# Recognition of a YcgL domain by a minibinder

The target, a bacterial YcgL domain-containing protein: MLSDVYYLVRSKTDGRYLTARPNSEDLGYILLFRENFDALSYLNTHAAEVANRFAVESLPGSQISSLLKRWGFLGVAIVTDPLLPKVEFLQHG

The starting binder, 84 residues long: MKIEVKLIKLENEKGKYIRLIAFKPSENSDDFELWIEEYENKNDKEPSGPHILDGSREDMLDLLKSYAKSFAKIYGLKVILEEN

The two are predicted to dock like this:
């Protein structure tokens, strides 16, 4: 674990975290960025006109499990390339 | 709900194809889905890396429009269909 802090994107419109699914049958995976600039690059590229409607939040790695349980997420969707974008889905547990 | 679906299709001359669809999956859902389907060639049977975003109607429709612009720029695509 090279970093103890990760970054999430939250909608200011409804207070929900931005999530993704690899197929229609799965529960949601929270988008997870290893660096703040990755989250900002994602928003500035793919949400450019509406980026101000989203906030980047930091989260200690030790708190990921409790956040997933509290919100009912299946795992994390690690954004390995925010521009393409490329996402790696990792189920928690 | 006939007007709940927004669809954008993009393509370049090399056959790269992207389909973006935002819709409400059921009348009982509070969420909209944004389906992002990338095809290396439009004749491929399966998208090369599909994923689905979930969120509010407002966020998913706005993200669909922004994704269409970013994908057009990144892959040199033209919008070939836009339906509401």
């Amino acid at each position: 674990m090279l970093s103890d802090v990760y970054y999430l994107v939250r909608s200011k419109t409804d207070g929900r975290y931005l999530t993704a699914r690899p197929n229609s049958e799965d529960l949601g995976y929270i988008l997870l960025f290893r660096e703040n600039f990755d989250a900002l690059s994602y928003l500035n590229t793919h949400a450019a006109e509406v980026a101000n409607r989203f906030a980047v939040e930091s989260l200690p790695g030790s708190q990921i499990s409790s956040l997933l349980k509290r919100w009912g997420f299946l795992g994390v969707a690690i954004v390995t390339d925010p521009l393409l974008p490329k996402v790696e889905f990792l189920q928690h547990g | 709900m006939k007007i709940e679906v927004k669809l954008i299709k993009l393509e370049n001359e090399k056959g790269k194809y992207i389909r973006l669809i935002a819709f409400k999956p059921s009348e009982n859902s509070d969420d909209f889905e944004l389906w992002i389907e990338e095809y290396e060639n439009k004749n491929d049977k399966e998208p090369s890396g599909p994923h689905i975003l979930d969120g509010s109607r407002e966020d998913m429709l706005d993200l669909l429009k922004s994704y269409a612009k970013s994908f057009a720029k990144i892959y040199g695509l033209k919008v070939i269909l836009e339906e509401n």

The binder lays its fourth strand against target Ala20 to Ser24, with acidic side chains reaching target Arg16 and Arg21. Its helix covers target Tyr42 to Phe54 and extends to the target loop around Pro85. All structures and effects described here are predictions, and none rests on measurement.

Each step alters the reference, the best design so far, and its changes are kept only if they improve on it. Target residues are identified as such; all others belong to the binder.

## The helix face and the acidic side chains

Step 1 combines Glu33Leu, Ser56Arg and Ser70Ala. Glu33 forms a salt bridge with target Arg21, Ser56 grazes target Thr13 and Asp14, and Ser70 rests on target Thr45 and hydrogen-bonds to target His46. If these changes are applied, binding is predicted to go down. Leu33 meets the arginine without pairing its charge, and Ala70 has no hydroxyl to offer. Arg56 pairs with target Asp14 but approaches target Arg16, probably a poor exchange for the lost polar bonds.

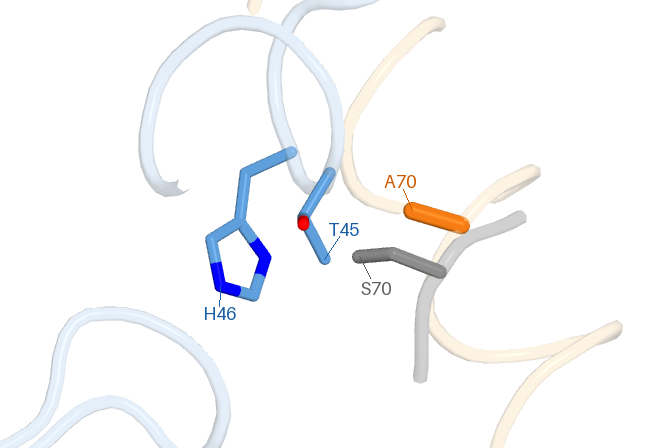
Ser70Ala beside target Thr45 and His46, with the old side chain gray, the new one orange and the target blue. Only one of the repeated predictions is pictured each time, with dashes for its possible hydrogen bonds; a bond that most other predictions lack is treated as absent in the text.

Step 2 makes Asp31Lys, Ile52Met, Asp59Gly and Asp62Pro. Asp31 pairs with target Arg16, Ile52 shares a backbone hydrogen bond with target Arg21, and the helix residues Asp59 and Asp62 pair with target Arg53. Incorporating the set is expected to reduce affinity sharply. No reliable placement of the binder emerges. Removing acids opposite arginines is a plausible cause, as is putting glycine and proline into a helix.

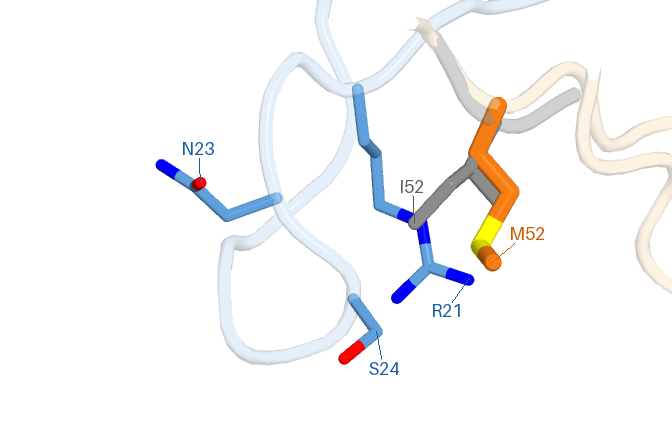
Ile52Met with target Arg21, Asn23 and Ser24.

Step 3 brings Asp30Ser, Ser70Thr and Tyr75Trp. Asp30, in a loop, has no lasting partner, Ser70 bonds to target His46, and Tyr75 brushes target Leu84. Following these changes, the target is predicted to be bound worse than by the reference. Trp75 settles on the leucine, but Thr70 bonds to the backbone of target Thr45 instead of the histidine, and Phe71 leaves target Pro85. The added bulk may shift this end of the helix.

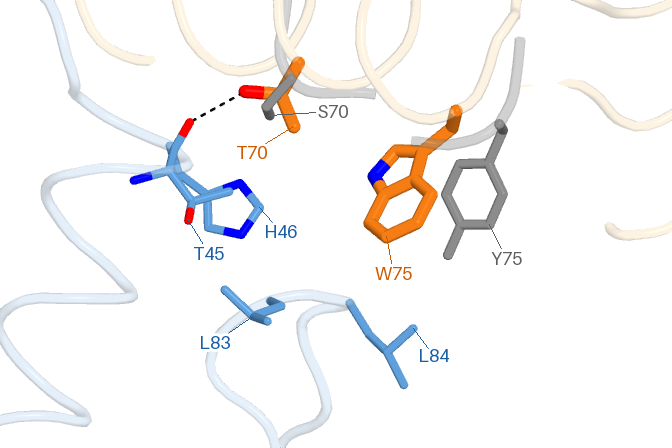
Ser70Thr and Tyr75Trp with target Thr45, His46, Leu83 and Leu84.

Step 4 pairs Asp54Glu with Leu63Ile. Asp54, on the fourth strand, forms a salt bridge with target Arg21, and Leu63, on the helix, lies against target Ala47 and Phe54. If both are applied, computed binding falls steeply. The complex is too uncertain for its contacts to be read. Since both changes preserve chemical character, side-chain length or branching probably matters at one position or both.

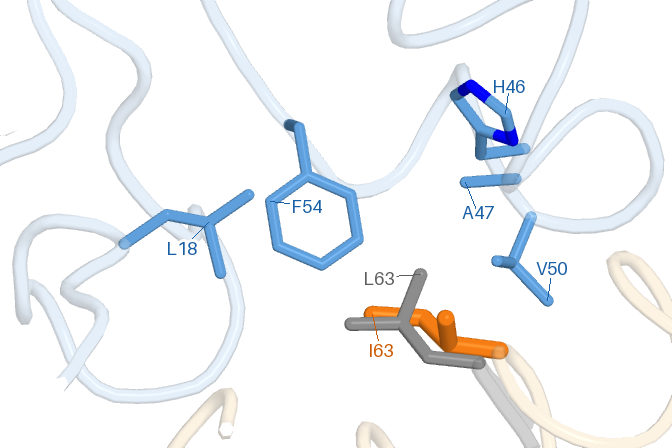
Leu63Ile among target Leu18, Ala47, Val50 and Phe54.

## The fourth strand and its neighbours

Step 5 introduces Phe32Tyr, Gly49Ser, His51Tyr and Tyr67Phe. Phe32 and Gly49 make no persistent contact, His51 touches target Phe89, and Tyr67 bonds to target Tyr42 while lying on target His46 and Pro85. Incorporating these changes boosts predicted affinity, and the design becomes the reference. Tyr51 covers target Val87 and Phe89 and hydrogen-bonds to the backbone of target Pro85. Phe67 keeps the histidine contact, and Glu38 gains a salt bridge with target Lys86. The longer reach of Tyr51 may help, although its share is not isolated.

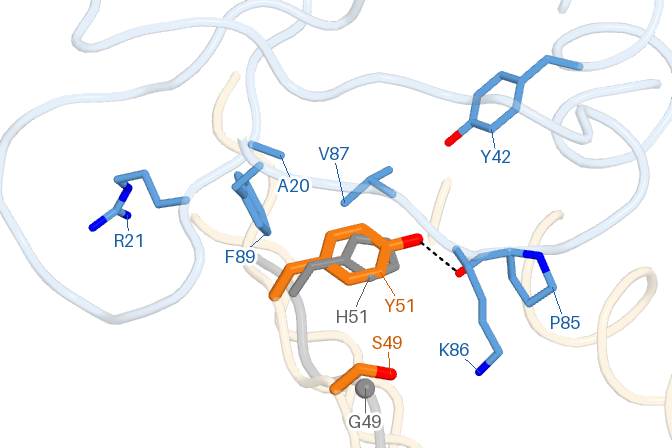
His51Tyr and Gly49Ser with target Pro85, Lys86, Val87 and Phe89.

Step 6 joins Ile52Met to Ser56Arg. Ile52 lies along target Arg21, Asn23 and Ser24, while Ser56 skims target Thr13 and Asp14. With these changes, the target is expected to be bound far worse than by the reference. Met52 keeps the backbone bond but loses the asparagine, Arg56 sits near target Arg16, and Glu58 parts from target Arg53. Looser packing and charge repulsion could both contribute.

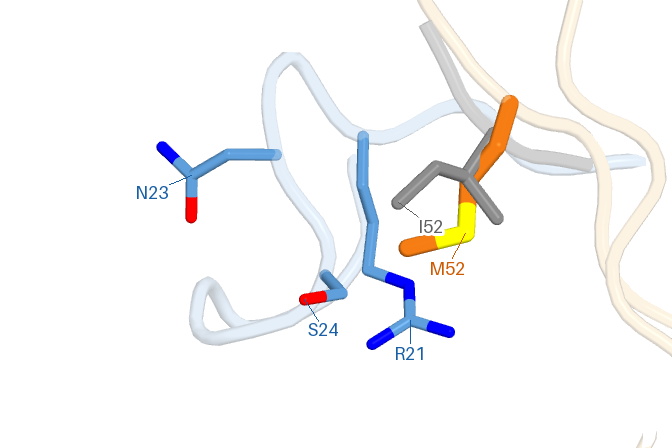
Ile52Met beside target Arg21, Asn23 and Ser24.

Step 7 makes Glu38Asp, Leu53Gln, Asp54Ile and Phe71Glu. Glu38 and Asp54 pair with target Lys86 and Arg21 respectively, while Leu53 rests on target Ala20 and Phe71 on target Pro85. If the set is applied, modelled binding drops greatly. Both salt bridges disappear, as do the hydrogen bonds from Tyr51 to target Pro85 and Ser70 to target His46. Gln53 bonds to the backbone of target Thr19 and Glu71 to target His46, perhaps too little return for drawing polar groups out of water.

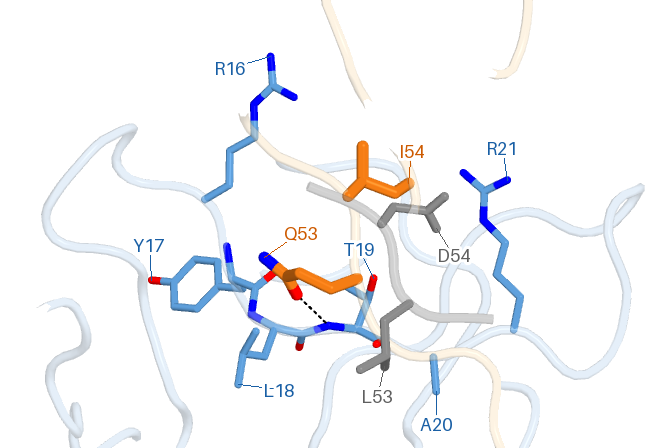
Leu53Gln and Asp54Ile along target Arg16 to Arg21.

Step 8 combines Tyr51Met and Asp62Tyr. Tyr51 engages target Pro85, Val87 and Phe89, and Asp62 touches target Val50 while pairing with target Arg53. Incorporating both is predicted to reduce affinity. Met51 contacts target Ala20 and Val87 but loses the hydrogen bond, and Tyr62 lies against the arginine without a salt bridge. Packing alone seems not to replace these polar interactions.

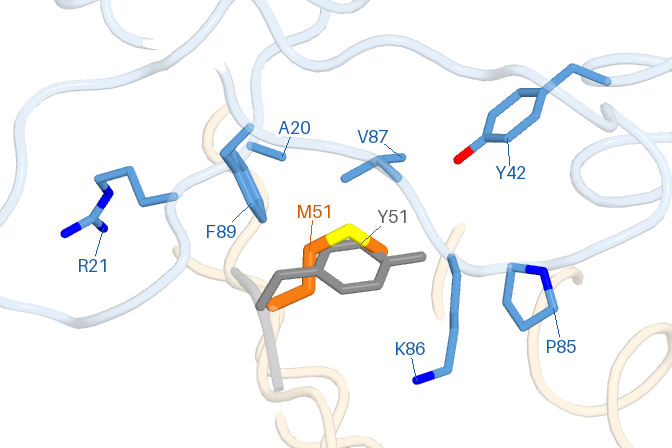
Tyr51Met with target Ala20, Pro85, Val87 and Phe89.

Step 9 brings Asp54Leu and Phe67Met. The aspartate pairs with target Arg21, and the phenylalanine leans on target His46. Following these changes, the target is bound worse in the prediction than by the reference. Leu54 lies against the arginine and gains a backbone bond with target Thr19, while Met67 keeps the histidine contact. The cost may lie nearby, where Ile52 loses its packing against target Arg21 and Tyr51 its bond to target Pro85.

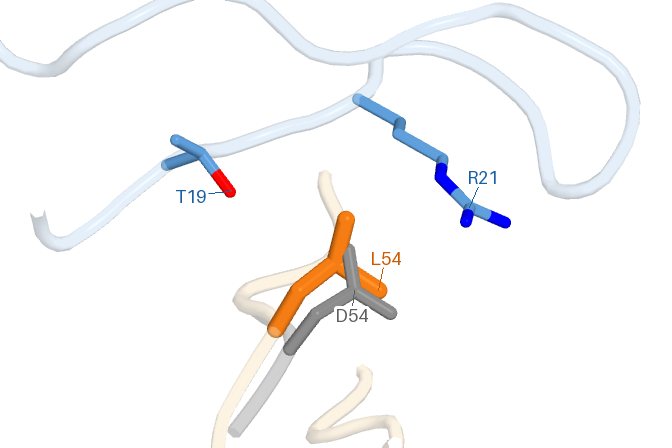
Asp54Leu with target Thr19 and Arg21.

Step 10 makes Asp30Glu and Pro50Gly. Asp30 has no regular contact, and Pro50, on the fourth strand, only grazes target Pro22. If both are applied, binding is predicted to go up, and they enter the reference. Glu30 stays unengaged. Gly50 and Ser49 now hydrogen-bond to the backbone of target Pro85, and Tyr51 redirects its bond to target Tyr42, though Glu38 loses its salt bridge. Glycine has flexibility and a backbone NH that proline lacks, which probably lets the strand fit the target loop.

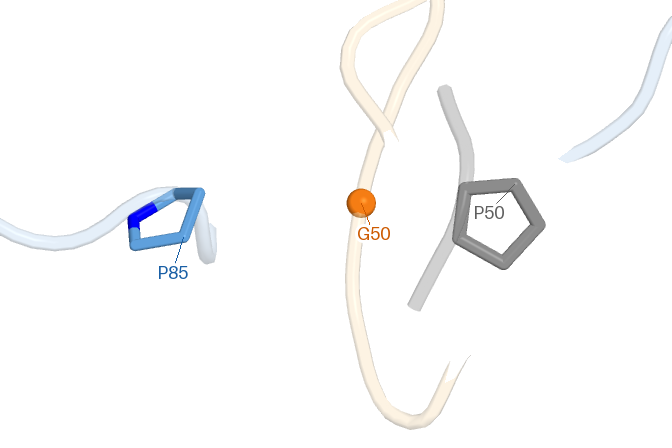
Pro50Gly beside target Pro85.

Step 11 introduces Gly50Glu, Ile52Trp and Ile74Met. Gly50 bonds to target Pro85, Ile52 lines target Arg21, Asn23 and Ser24, and Ile74, on the helix, touches target Leu83. Incorporating them greatly reduces computed affinity. Trp52 adds contact with target Pro22 and Met74 moves onto target Pro85, but positions 49 and 50 lose their bonds to the latter. The larger side chains may push the strand out of alignment.

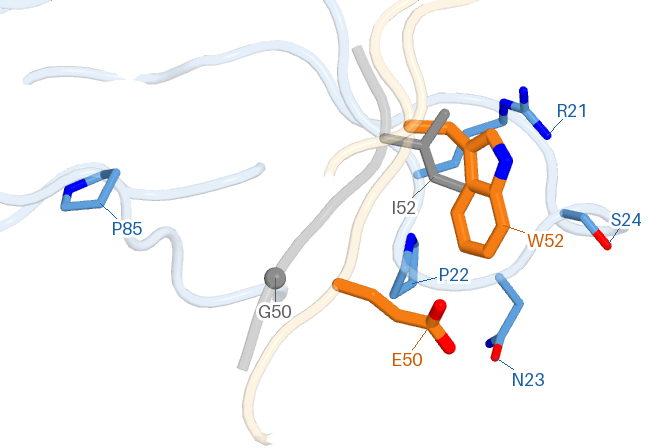
Ile52Trp and Gly50Glu with target Arg21 to Ser24 and Pro85.

Step 12 combines Glu4Asp, Ile21Glu and Asp54Ile. Glu4, in a loop, and Ile21, on the second strand, have no steady partner; Asp54 has a backbone bond with target Thr19 and a salt bridge with target Arg21. After these changes, the target is expected to be bound better than by the reference, so all are kept. Ile54 retains the backbone bond and lies against the arginine, while the other two stay unengaged. Isoleucine favors strands and may suit the arginine's hydrocarbon stem. It also appears in step 7, so any benefit seems to depend on, or be outweighed by, other changes.

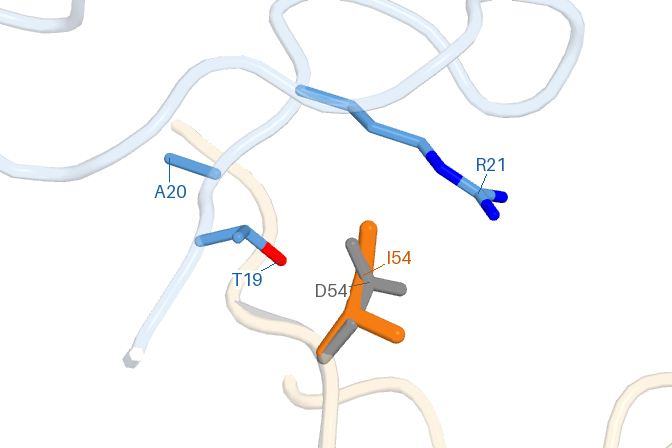
Asp54Ile with target Thr19, Ala20 and Arg21.

Step 13 makes Glu33Thr, Ile52Tyr, Ile54Leu and Asp59Tyr. Glu33 pairs with target Arg21, which both isoleucines touch, and Asp59 bonds to target Ser11, Thr13 and Arg53. If these changes are applied, predicted binding goes down sharply. No dependable bound arrangement is found, so the cause is uncertain. Losing the acids while reshaping the strand may disturb several anchors at once.

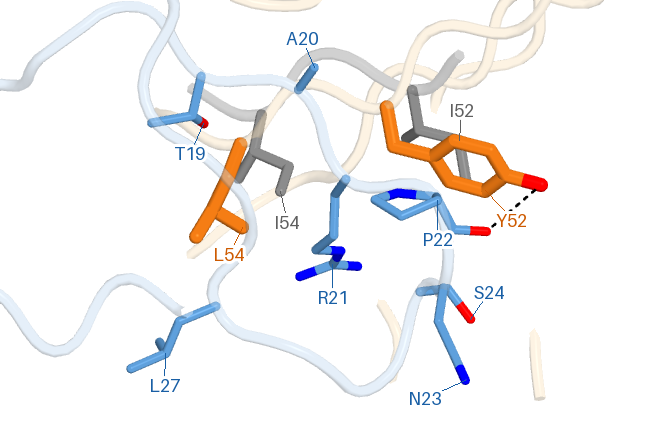
Ile52Tyr and Ile54Leu along target Thr19 to Ser24.

Step 14 pairs Ile54Glu with Phe67Tyr. Ile54 rests on target Arg21, and Phe67 on target Tyr42 and His46. Incorporating the pair is expected to lower affinity. Glu54 forms a salt bridge with the arginine and Tyr67 bonds to target Tyr42, but Tyr51 loses its own bond to that tyrosine, and Ile52 loses packing against target Arg21 and Ser24. The new polar contacts appear to displace existing interactions.

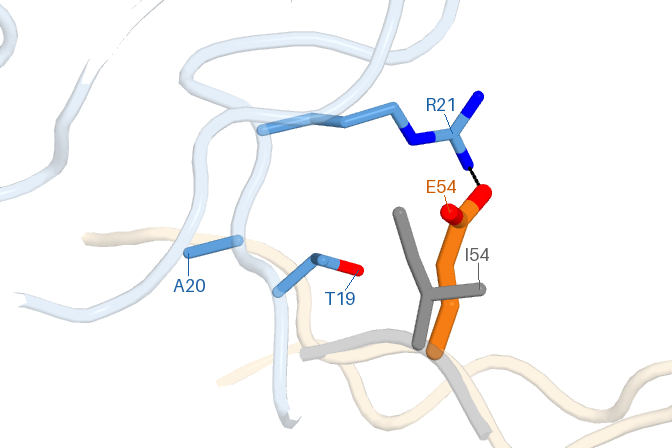
Ile54Glu with target Thr19, Ala20 and Arg21.

## The helix and the supporting sheet

Step 15 brings Ile54Tyr, Ser66Lys and Lys69Arg. Ile54 touches target Arg21, Ser66 hydrogen-bonds to the backbone of target His46 to Ala48, and both Ser66 and Lys69 engage target Glu49. Following these changes, the target is predicted to be bound far worse than by the reference. Tyr54 bonds to target Arg21, but Lys66 moves to target Leu43 and Asn44, and Arg69 makes no salt bridge. Asp62, Leu63 and Phe67 also lose contacts, suggesting that a long side chain at 66 unseats the helix.

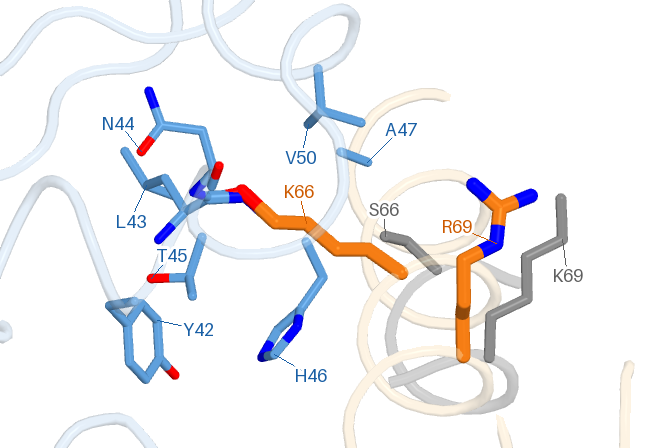
Ser66Lys and Lys69Arg with target Tyr42 to Ala47 and Val50.

Step 16 combines Asp59Tyr and Phe71Tyr. Asp59 bonds to target Ser11, Thr13 and Arg53, and Phe71 covers target His46 and Pro85. If both are applied, modelled binding goes down. Tyr71 keeps the same partners, whereas Tyr59 lies on target Leu18 and Phe54 without the polar bonds, and Leu63 loses target Phe54. Losing the aspartate's network is the likelier cause.

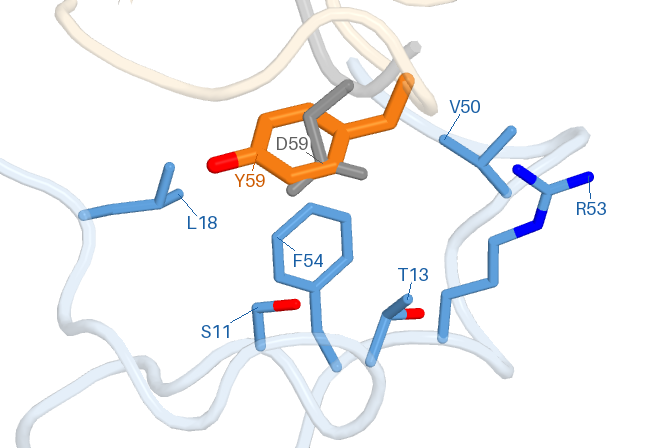
Asp59Tyr among target Ser11, Thr13, Leu18, Arg53 and Phe54.

Step 17 makes Ile18Val on the second strand and Ser29Ala in a loop. Neither original residue has a lasting contact with the target. Incorporating them raises predicted affinity, and this design becomes the reference. The new residues are equally unengaged, and Tyr51 loses contact with target Lys86. The contacts do not explain the gain.

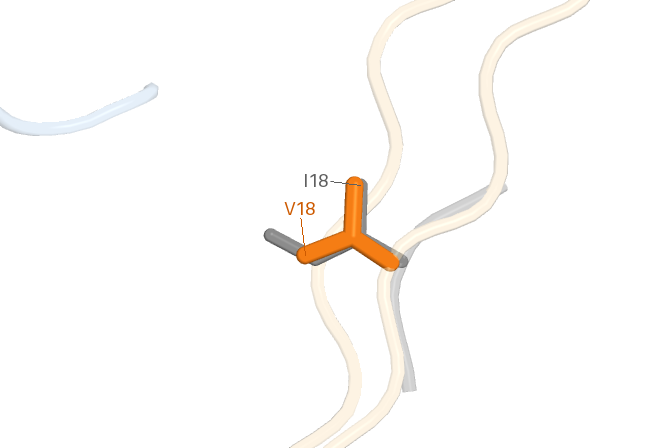
Ile18Val, with no target residue near enough to be drawn.

Step 18 joins Glu33Tyr to Ser49Val. Glu33 pairs with target Arg21, and Ser49 bonds to the backbone of target Pro85. After these changes, the target is expected to be bound much worse than by the reference. Tyr33 hydrogen-bonds to the arginine but offers no opposite charge. Val49 merely brushes the proline, Gly50 loses its backbone bond, and Tyr51 switches its bond from target Tyr42 to target Pro85. The serine hydroxyl may help hold this arrangement together, though the lost salt bridge could matter too.

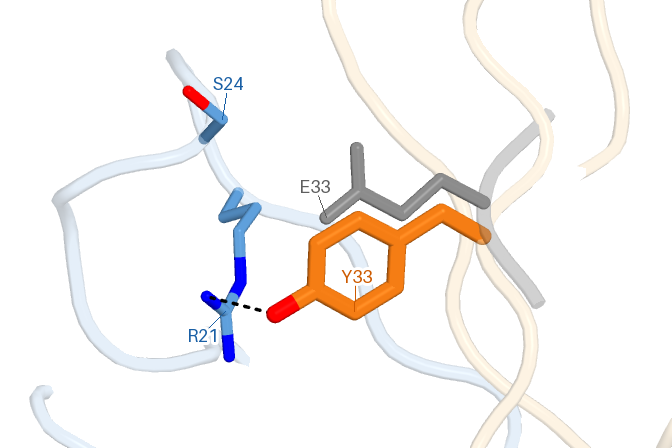
Glu33Tyr with target Arg21 and Ser24.

## The whole interface

The best design is that of step 17, predicted to bind far better than the start. It carries Glu4Asp, Ile18Val, Ile21Glu, Ser29Ala, Asp30Glu, Phe32Tyr, Gly49Ser, Pro50Gly, His51Tyr, Asp54Ile and Tyr67Phe.

Its sequence: MKIDVKLIKLENEKGKYVRLEAFKPSENAEDYELWIEEYENKNDKEPSSGYILIGSREDMLDLLKSFAKSFAKIYGLKVILEEN

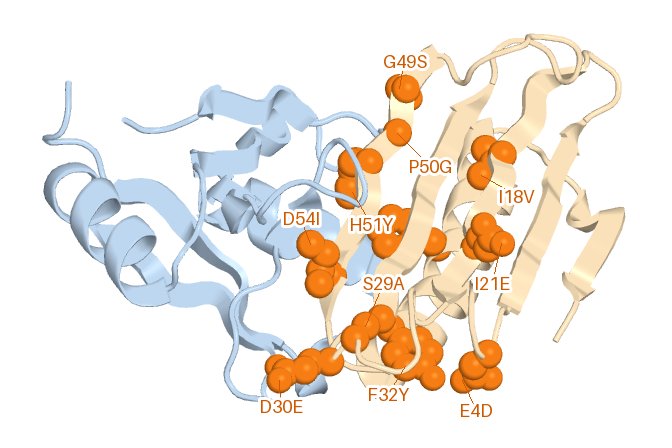
The final complex, with the target pale blue, the binder pale orange and side chains that differ from the start as orange spheres.

Because the changes come in groups, preferences at single positions remain inferences. The predictions favor a strand whose backbone bonds to target Thr19, Arg21 and Pro85. Along it they favor small Ser49 and Gly50, a tyrosine at 51 reaching target Tyr42, Val87 and Phe89, and isoleucines at 52 and 54.

They also favor acids facing the target's arginines: Asp31 for target Arg16, Glu33 for target Arg21, and Glu58, Asp59 and Asp62 for target Arg53. The rest of the helix fares best with leucine at 63, small hydroxyl-bearing serines at 66 and 70, Lys69 opposite target Glu49, and phenylalanines at 67 and 71 around target His46.

The predictions disfavor designs that remove those acids, put arginine at 56 near target Arg16, enlarge positions 52, 66 or 70, or place glycine and proline in the helix. Above all, they favor new contacts that leave the strand's backbone bonds and the seating of the helix intact.